Designing a minibinder for a CinA C-terminal domain-containing protein

The target is a CinA C-terminal domain-containing protein from Alphaproteobacteria.

Target sequence: MIFLDSYKLAEEVIIKAKDQLVRIGTAESCTGGMLSCYLTAVPGSSQVFERGYVTYTEKSKREVLMVSSKVLNEQGAVSEEVARQMLSGLFELSSVHMGISITGVAGPSGGSSTTPVGLVYIGYGSRGDIKCKKYTFVGDRNEIRQQATVESLRLLIKLLSF

Starting binder: NEDEREDLTEEEREERYRILEKNLKKIEKFLKAGKMSKENIKKVITLIELTLRLLKKMPPSKRRDKLIKKYKKLLKGFKEMKAQ

The two are predicted to dock like this:
């Protein structure tokens, strides 16, 4: 049931992006490619889904998406600025017009008082207009990853609606 | 870079033109209505700018040039609406 609802959201994203000739991309960390998996499950998604990156480690964020070493050191990988830079890196490396970045703590370990389990930053937007939302999701590792994916799909729908 | 020129089939090019012409009419209606949130005005401006970049990468033709002219006029209209 939850997977069916998420598929319907992904389908709506693909339809709207096709109608606007918009290319979409993703830069995922804690979701491990789950967002890209839902988007590419839609038949015909290759017309609009251009690429996804899974930069799971700080090193890969630096090397693949050019996330600043200073920002990673000062603010940590689970921060608004890292989410923004992951998305900026996606735009610099590709022809993607709109995208999502996701960095967070899916658990069950890896949380702290300042970055608790369930904390997720989602960057979203288009070139030159990147926004970020902060979430604290509840649940186990899979539930946190699934919620981050669902919210990312909803943000894409919002970007594609006017 | 690798997006400078797209190798589109004739069918793919015709489909793109159909979408762009349909979207032109939709966007014209939004401008004529004159009631959009500032957020939605920004989205439409972004879409028009993207569309102009797509059109400029297509092979020169009267159809292309006509659309570029019309989308530029719309862009100007939405930028004026945004400034209010």
């Amino acid at each position: 049931m939850i997977f069916l609802d998420s598929y319907k959201l992904a389908e709506e994203v693909i339809i709207k992006a096709k109608d606007q000739l918009v290319r979409i991309g993703t830069a995922e960390s804690c979701t491990g490619g789950m967002l890209s998996c839902y988007l590419t499950a839609v038949p015909g998604s290759s017309q609009v889904f251009e690429r996804g990156y899974v930069t799971y480690t700080e090193k890969s964020k630096r090397e693949v998406l050019m996330v600043s070493s200073k920002v990673l050191n000062e603010q940590g990988a689970v921060s608004e600025e890292v989410a923004r830079q992951m998305l900026s890196g996606l735009f610099e490396l590709s022809s993607v017009h709109m995208g999502i970045s996701i960095t967070g703590v899916a658990g069950p370990s890896g949380g702290s008082s300042t970055t608790p389990v369930g904390l997720v930053y989602i960057g979203y937007g288009s070139r030159g207009d990147i926004k970020c939302k902060k979430y604290t999701f509840v649940g186990d590792r899979n539930e946190i990853r699934q919620q981050a994916t669902v919210e990312s799909l909803r943000l894409l729908i919002k970007l594609l609606s006017f | 870079n690798e997006d400078e020129r797209e190798d589109l089939t004739e069918e793919e090019r015709e489909e793109r033109y159909r979408i762009l012409e349909k979207n032109l009419k939709k966007i014209e209606k939004f401008l004529k209505a004159g009631k959009m949130s500032k957020e939605n005005i920004k989205k439409v401006i972004t879409l028009i700018e993207l569309t102009l970049r797509l059109l400029k990468k297509m092979p020169p033709s009267k159809r292309r040039d006509k659309l570029i002219k019309k989308y530029k006029k719309l862009l100007k209209g939405f930028k004026e609406m945004k400034a209010q």

All structures and changes in binding described here are computed predictions, not measurements.

Round 1. Q: What does E2I do in the binder's N-terminal loop? A: It ranks about level with the starting design, which remains the working design. Neither Glu2 nor Ile2 keeps a steady contact with the target, so the lost charge probably matters little.

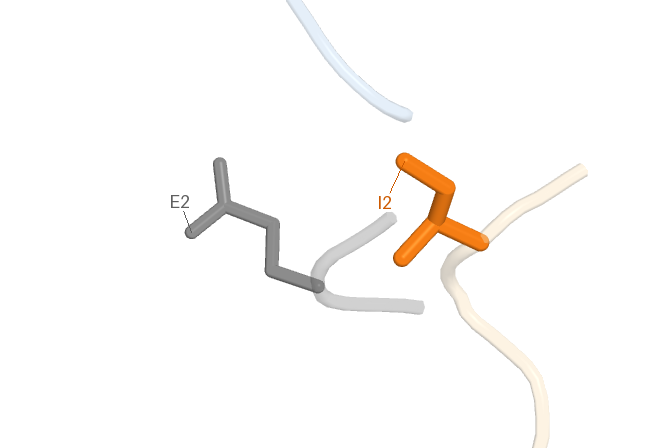
E2I with no target residue close enough to draw; close-ups show the old side chain in gray, the new one in orange and target residues in blue. The close-ups each come from a single predicted structure, whose polar contacts are dashed; the discussion ignores those that don't recur across predictions.

Round 2. Q: How does E2F+L20Q+L47Q fare? A: It scores far below the working design and is dropped. Phe2 makes no steady contact. On helix 1, Gln20 still meets target Leu21, and on helix 2, Gln47 still meets target Gln20 and Phe162. Binder Ile19 even gains a contact with target Asp19. Polar amides may suit these greasy neighbors less well than leucines do, but no replacement is tested alone.

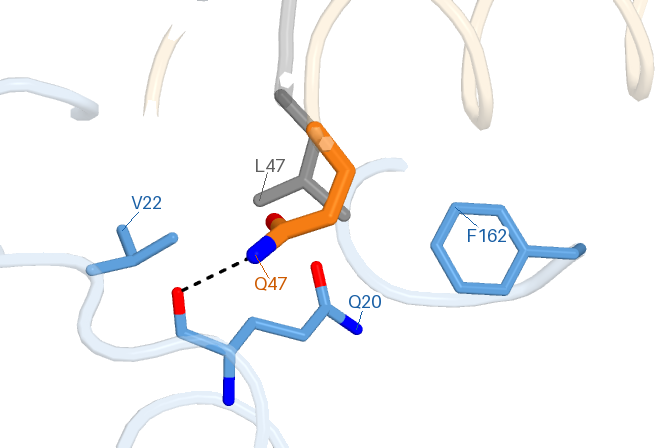
L47Q with target Gln20, Val22 and Phe162.

Round 3. Q: What follows from D3Q+I19V+L47K? A: The design ranks far worse and is set aside. Beforehand, loop residue Asp3 grazes target Arg23 and Ser95, Ile19 rests on target Leu21, and Leu47 lies against target Gln20 and Phe162. Afterward, the binder cannot be placed reliably, so its contacts are unknown. A charge at the hydrophobic position 47 is a plausible cause, though the other replacements may contribute.

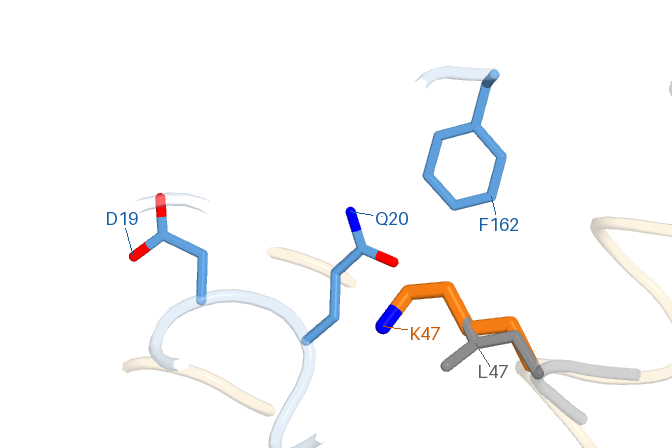
L47K with target Asp19, Gln20 and Phe162.

Round 4. Q: What is the effect of T46F on helix 2? A: The variant is expected to be a stronger binder and becomes the working design. Thr46 only brushes target Ser126, whereas Phe46 settles against His97, Met98 and Ser126. The large ring probably covers surface that the short threonine cannot reach.

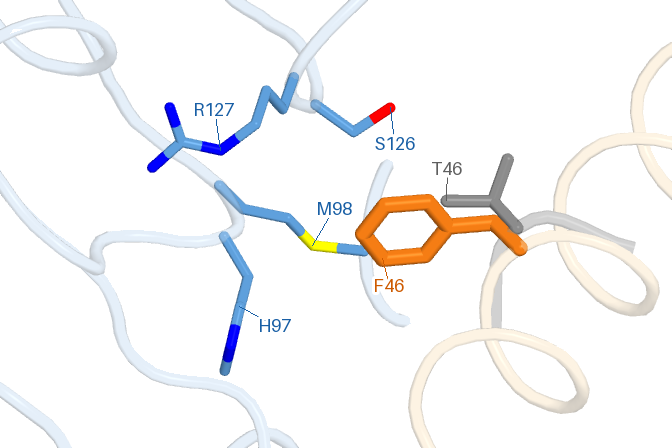
T46F with target His97, Met98, Ser126 and Arg127.

Round 5. Q: How does I19K on helix 1 compare? A: It scores about the same and is not kept. Ile19 leans on target Leu21, while Lys19 instead hydrogen bonds to the backbone of target Lys18. The polar contact may offset the lost hydrophobic one.

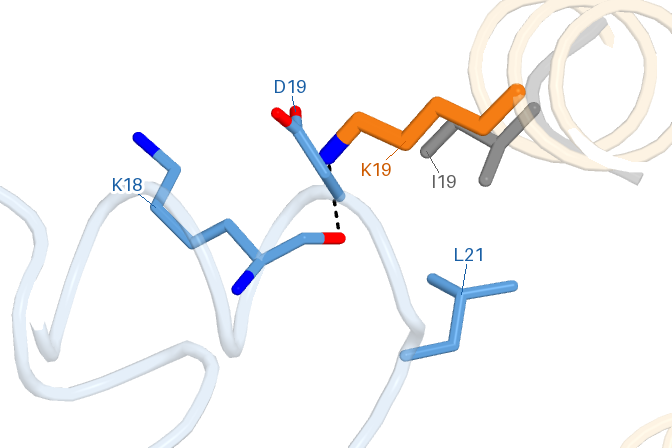
I19K with target Lys18, Asp19 and Leu21.

Round 6. Q: What happens with L54I on helix 2? A: The ranking hardly moves, so Leu54 stays. Both isomers touch target Leu21, and their different branching seems unimportant. Elsewhere, binder Lys42 comes near the like-charged target Lys131 without evident cost.

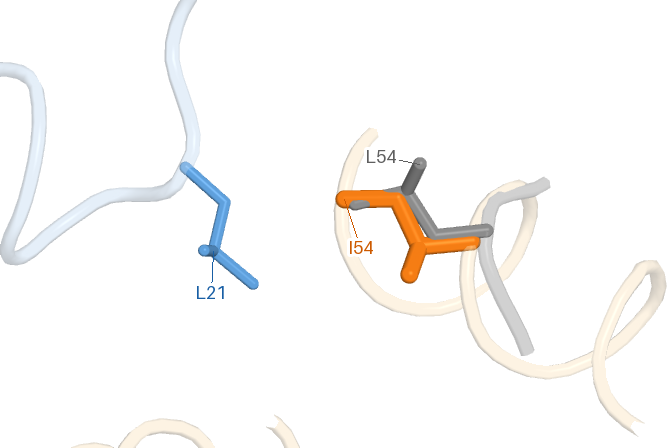
L54I with target Leu21.

Round 7. Q: And L54H at the same position? A: It ties with the working design and is not adopted. His54 retains the leucine's contact with target Leu21 and adds a hydrogen bond to that residue's backbone. Binder Lys57 also approaches target Arg23, and repulsion between them might cancel any gain.

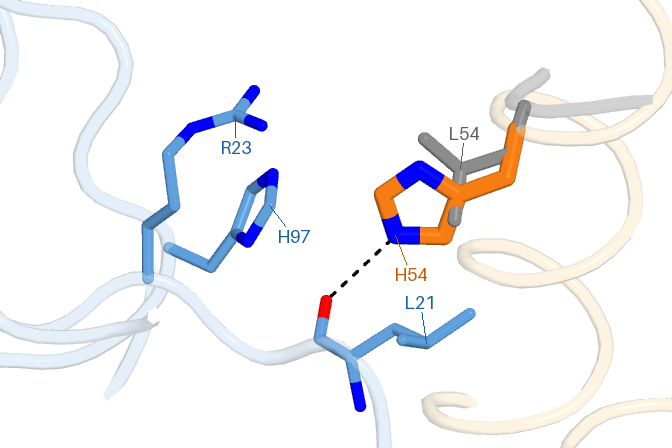
L54H with target Leu21, Arg23 and His97.

Round 8. Q: What does E6D do in the N-terminal loop? A: It ranks about the same, and Glu6 stays. Glu6 forms a salt bridge with target Arg23 in the starting complex, but has no steady contact in the working design. Asp6 has none either, so shortening the acid appears to lose nothing.

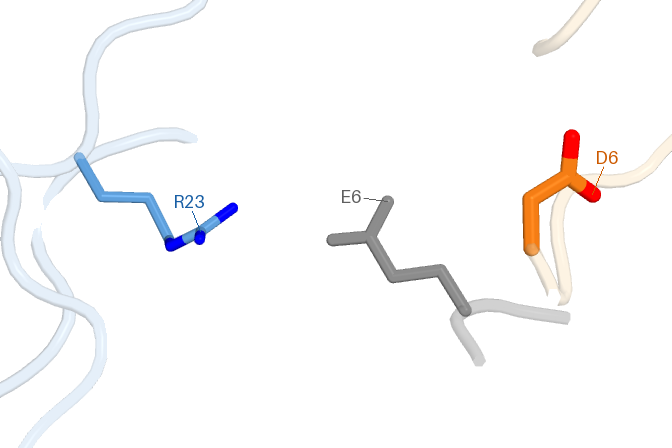
E6D with target Arg23.

Round 9. Q: How does R16K on helix 1 turn out? A: It scores on a par with the working design and is left out. Both long, positive side chains lie against target Leu21, probably through their hydrocarbon stems. Binder Phe46 loses touch with target His97 at no apparent cost.

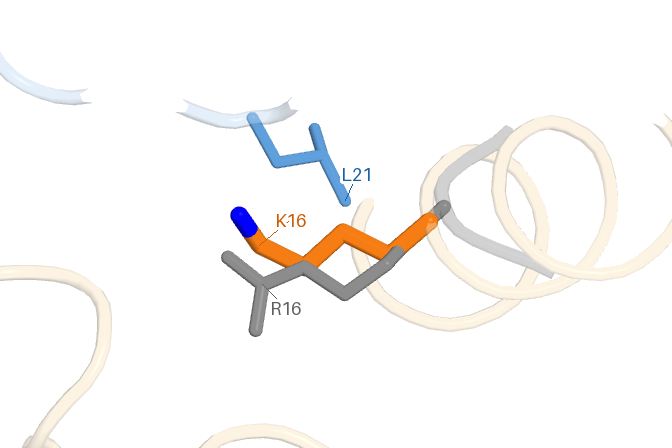
R16K with target Leu21.

Round 10. Q: What comes of N1A+E39R+L50K? A: This variant is expected to be a weaker binder and is discarded. Position 1 has no steady contact before or after. On helix 2, Glu39 skims target Lys158, whereas Arg39 puts a like charge beside it. Lys50 keeps the leucine's contacts with target Val22 and His97 and adds hydrogen bonds to the backbone of target Gln20 and Leu21. Repulsion at 39 or partial burial of a charge at 50 could outweigh those bonds, but the effects cannot be separated.

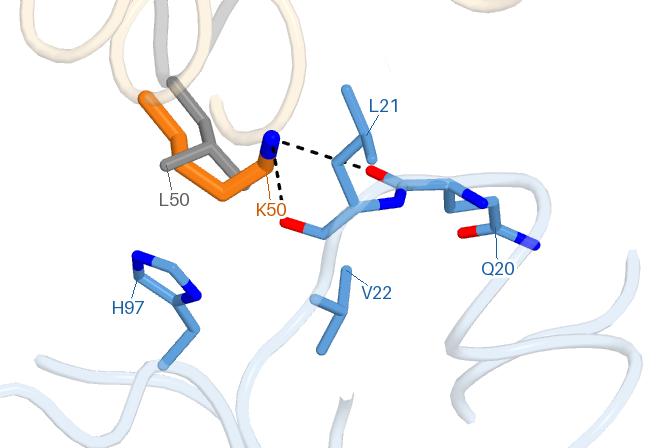
L50K with target Gln20, Leu21, Val22 and His97.

Round 11. Q: Where does F30G on helix 1 rank? A: It ranks worse, so Phe30 is retained. Its ring rests against Phe162, the last residue of the target sequence, while Gly30 makes no steady contact. Losing the aromatic pairing is the likely cause, and glycine may also loosen the helix.

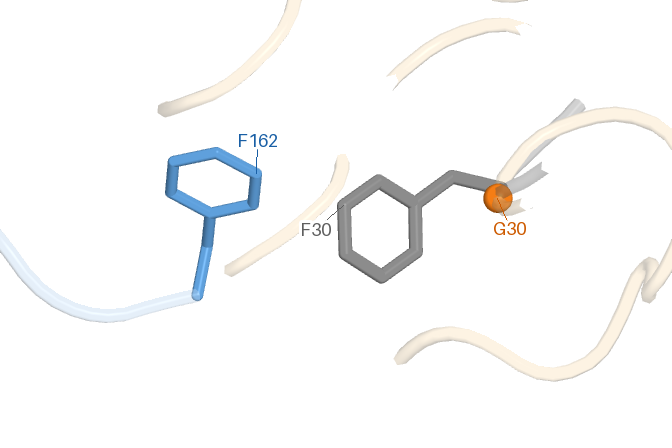
F30G with target Phe162.

Round 12. Q: What about N40S on helix 2? A: It scores below the working design and is not carried forward. Asn40 sits against target Phe162, a contact that Ser40 loses. Both are polar, which suggests that the side chain's reach is what counts.

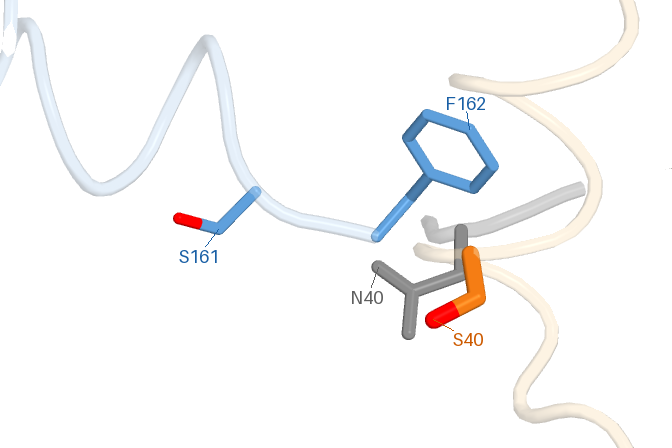
N40S with target Ser161 and Phe162.

Round 13. Q: How does R16H+K26R+T51Y fare? A: It scores above the working design and takes its place. On helix 1, His16 preserves the arginine's contact with target Leu21, and Arg26 reaches target Phe162, which Lys26 does not steadily touch. On helix 2, Thr51 has no steady partner, but Tyr51 lies against target Gln20 and Leu21 and hydrogen bonds to the Gln20 backbone. Binder Leu50 gives up its contact with target Val22. The added contacts at 26 and 51 plausibly explain the gain, though no replacement can be credited individually.

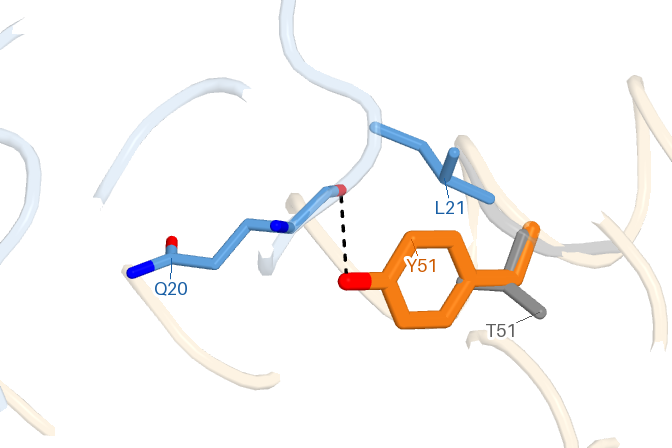
T51Y with target Gln20 and Leu21.

Round 14. Q: What does L54K do on helix 2? A: It ranks about level with the new working design, and Leu54 remains. Like the leucine, Lys54 touches target Leu21. It also hydrogen bonds to that residue's backbone, but brings a positive charge near target Arg23, and the two effects may balance.

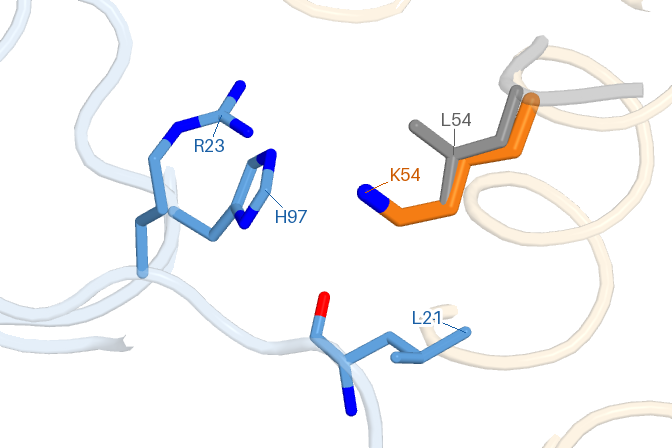
L54K with target Leu21, Arg23 and His97.

Round 15. Q: What is the result of K70R on helix 3? A: The score is essentially unchanged, so Lys70 stays. Neither side chain steadily contacts the target, and the charge is conserved. Binder Lys43 stops resting against target Phe162, with no clear penalty.

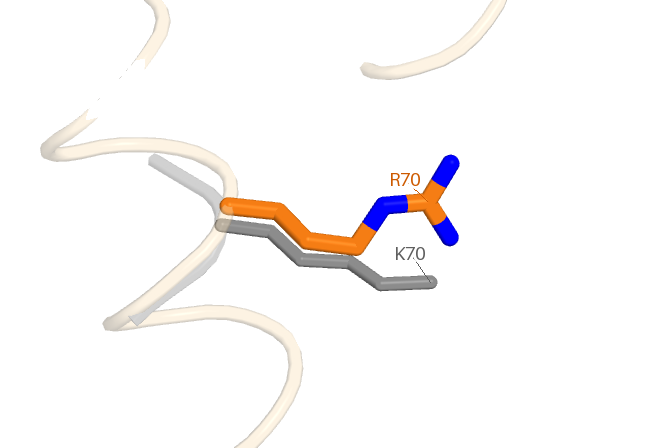
K70R with no target residue close enough to draw.

The best design overall comes from round 13 and carries R16H+K26R+T46F+T51Y. It ranks far better than the start, and its interface is predicted with confidence.

Final binder: NEDEREDLTEEEREEHYRILEKNLKRIEKFLKAGKMSKENIKKVIFLIELYLRLLKKMPPSKRRDKLIKKYKKLLKGFKEMKAQ

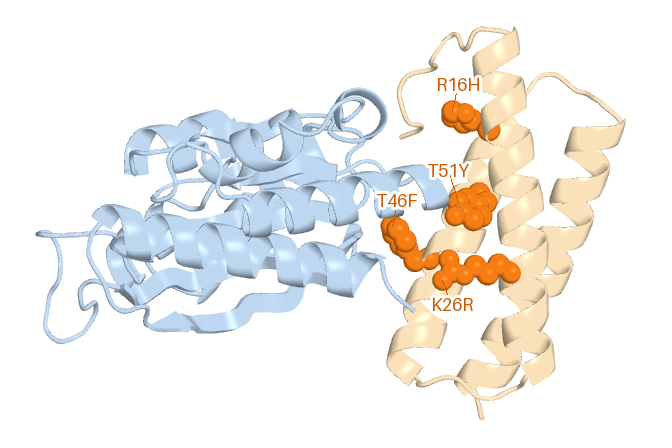
The final complex, with the target in pale blue, the binder in pale orange and side chains that differ from the start as orange spheres.

The predictions favor a binder that uses helices 1 and 2 to cover three patches of this target. Around target Phe162, they favor an aromatic ring at binder position 30, a side chain with asparagine's reach at 40, and probably a hydrophobic leucine at 47. Binder Arg26, Lys43 and Val44 complete this cluster, with Lys43 also hydrogen bonding to the backbone of target Lys158 and Ser161.

At target His97, Met98 and Ser126, they favor a large ring at binder position 46, the only replacement that improves the ranking when tested alone. Binder Leu50 also touches His97. Nearby, binder Glu39 and Lys42 form salt bridges with target Lys131 and Asp129, respectively.

At target Asp19 to Leu21, the favored design offers hydrocarbon surface and hydrogen bonds to the backbone. Binder His16, Ile19, Leu20, Tyr51 and Leu54 surround Leu21, while Asn23 and Tyr51 supply the bonds. Positions 16, 19 and 54 tolerate the alternatives tried, as do 2, 6 and 70 outside the interface.

The predictions argue against shrinking the side chains at 30 and 40. Less certainly, because these replacements appear only in combinations, they disfavor polar or charged residues in place of Leu20, Leu47 and Leu50, and a positive charge at 39.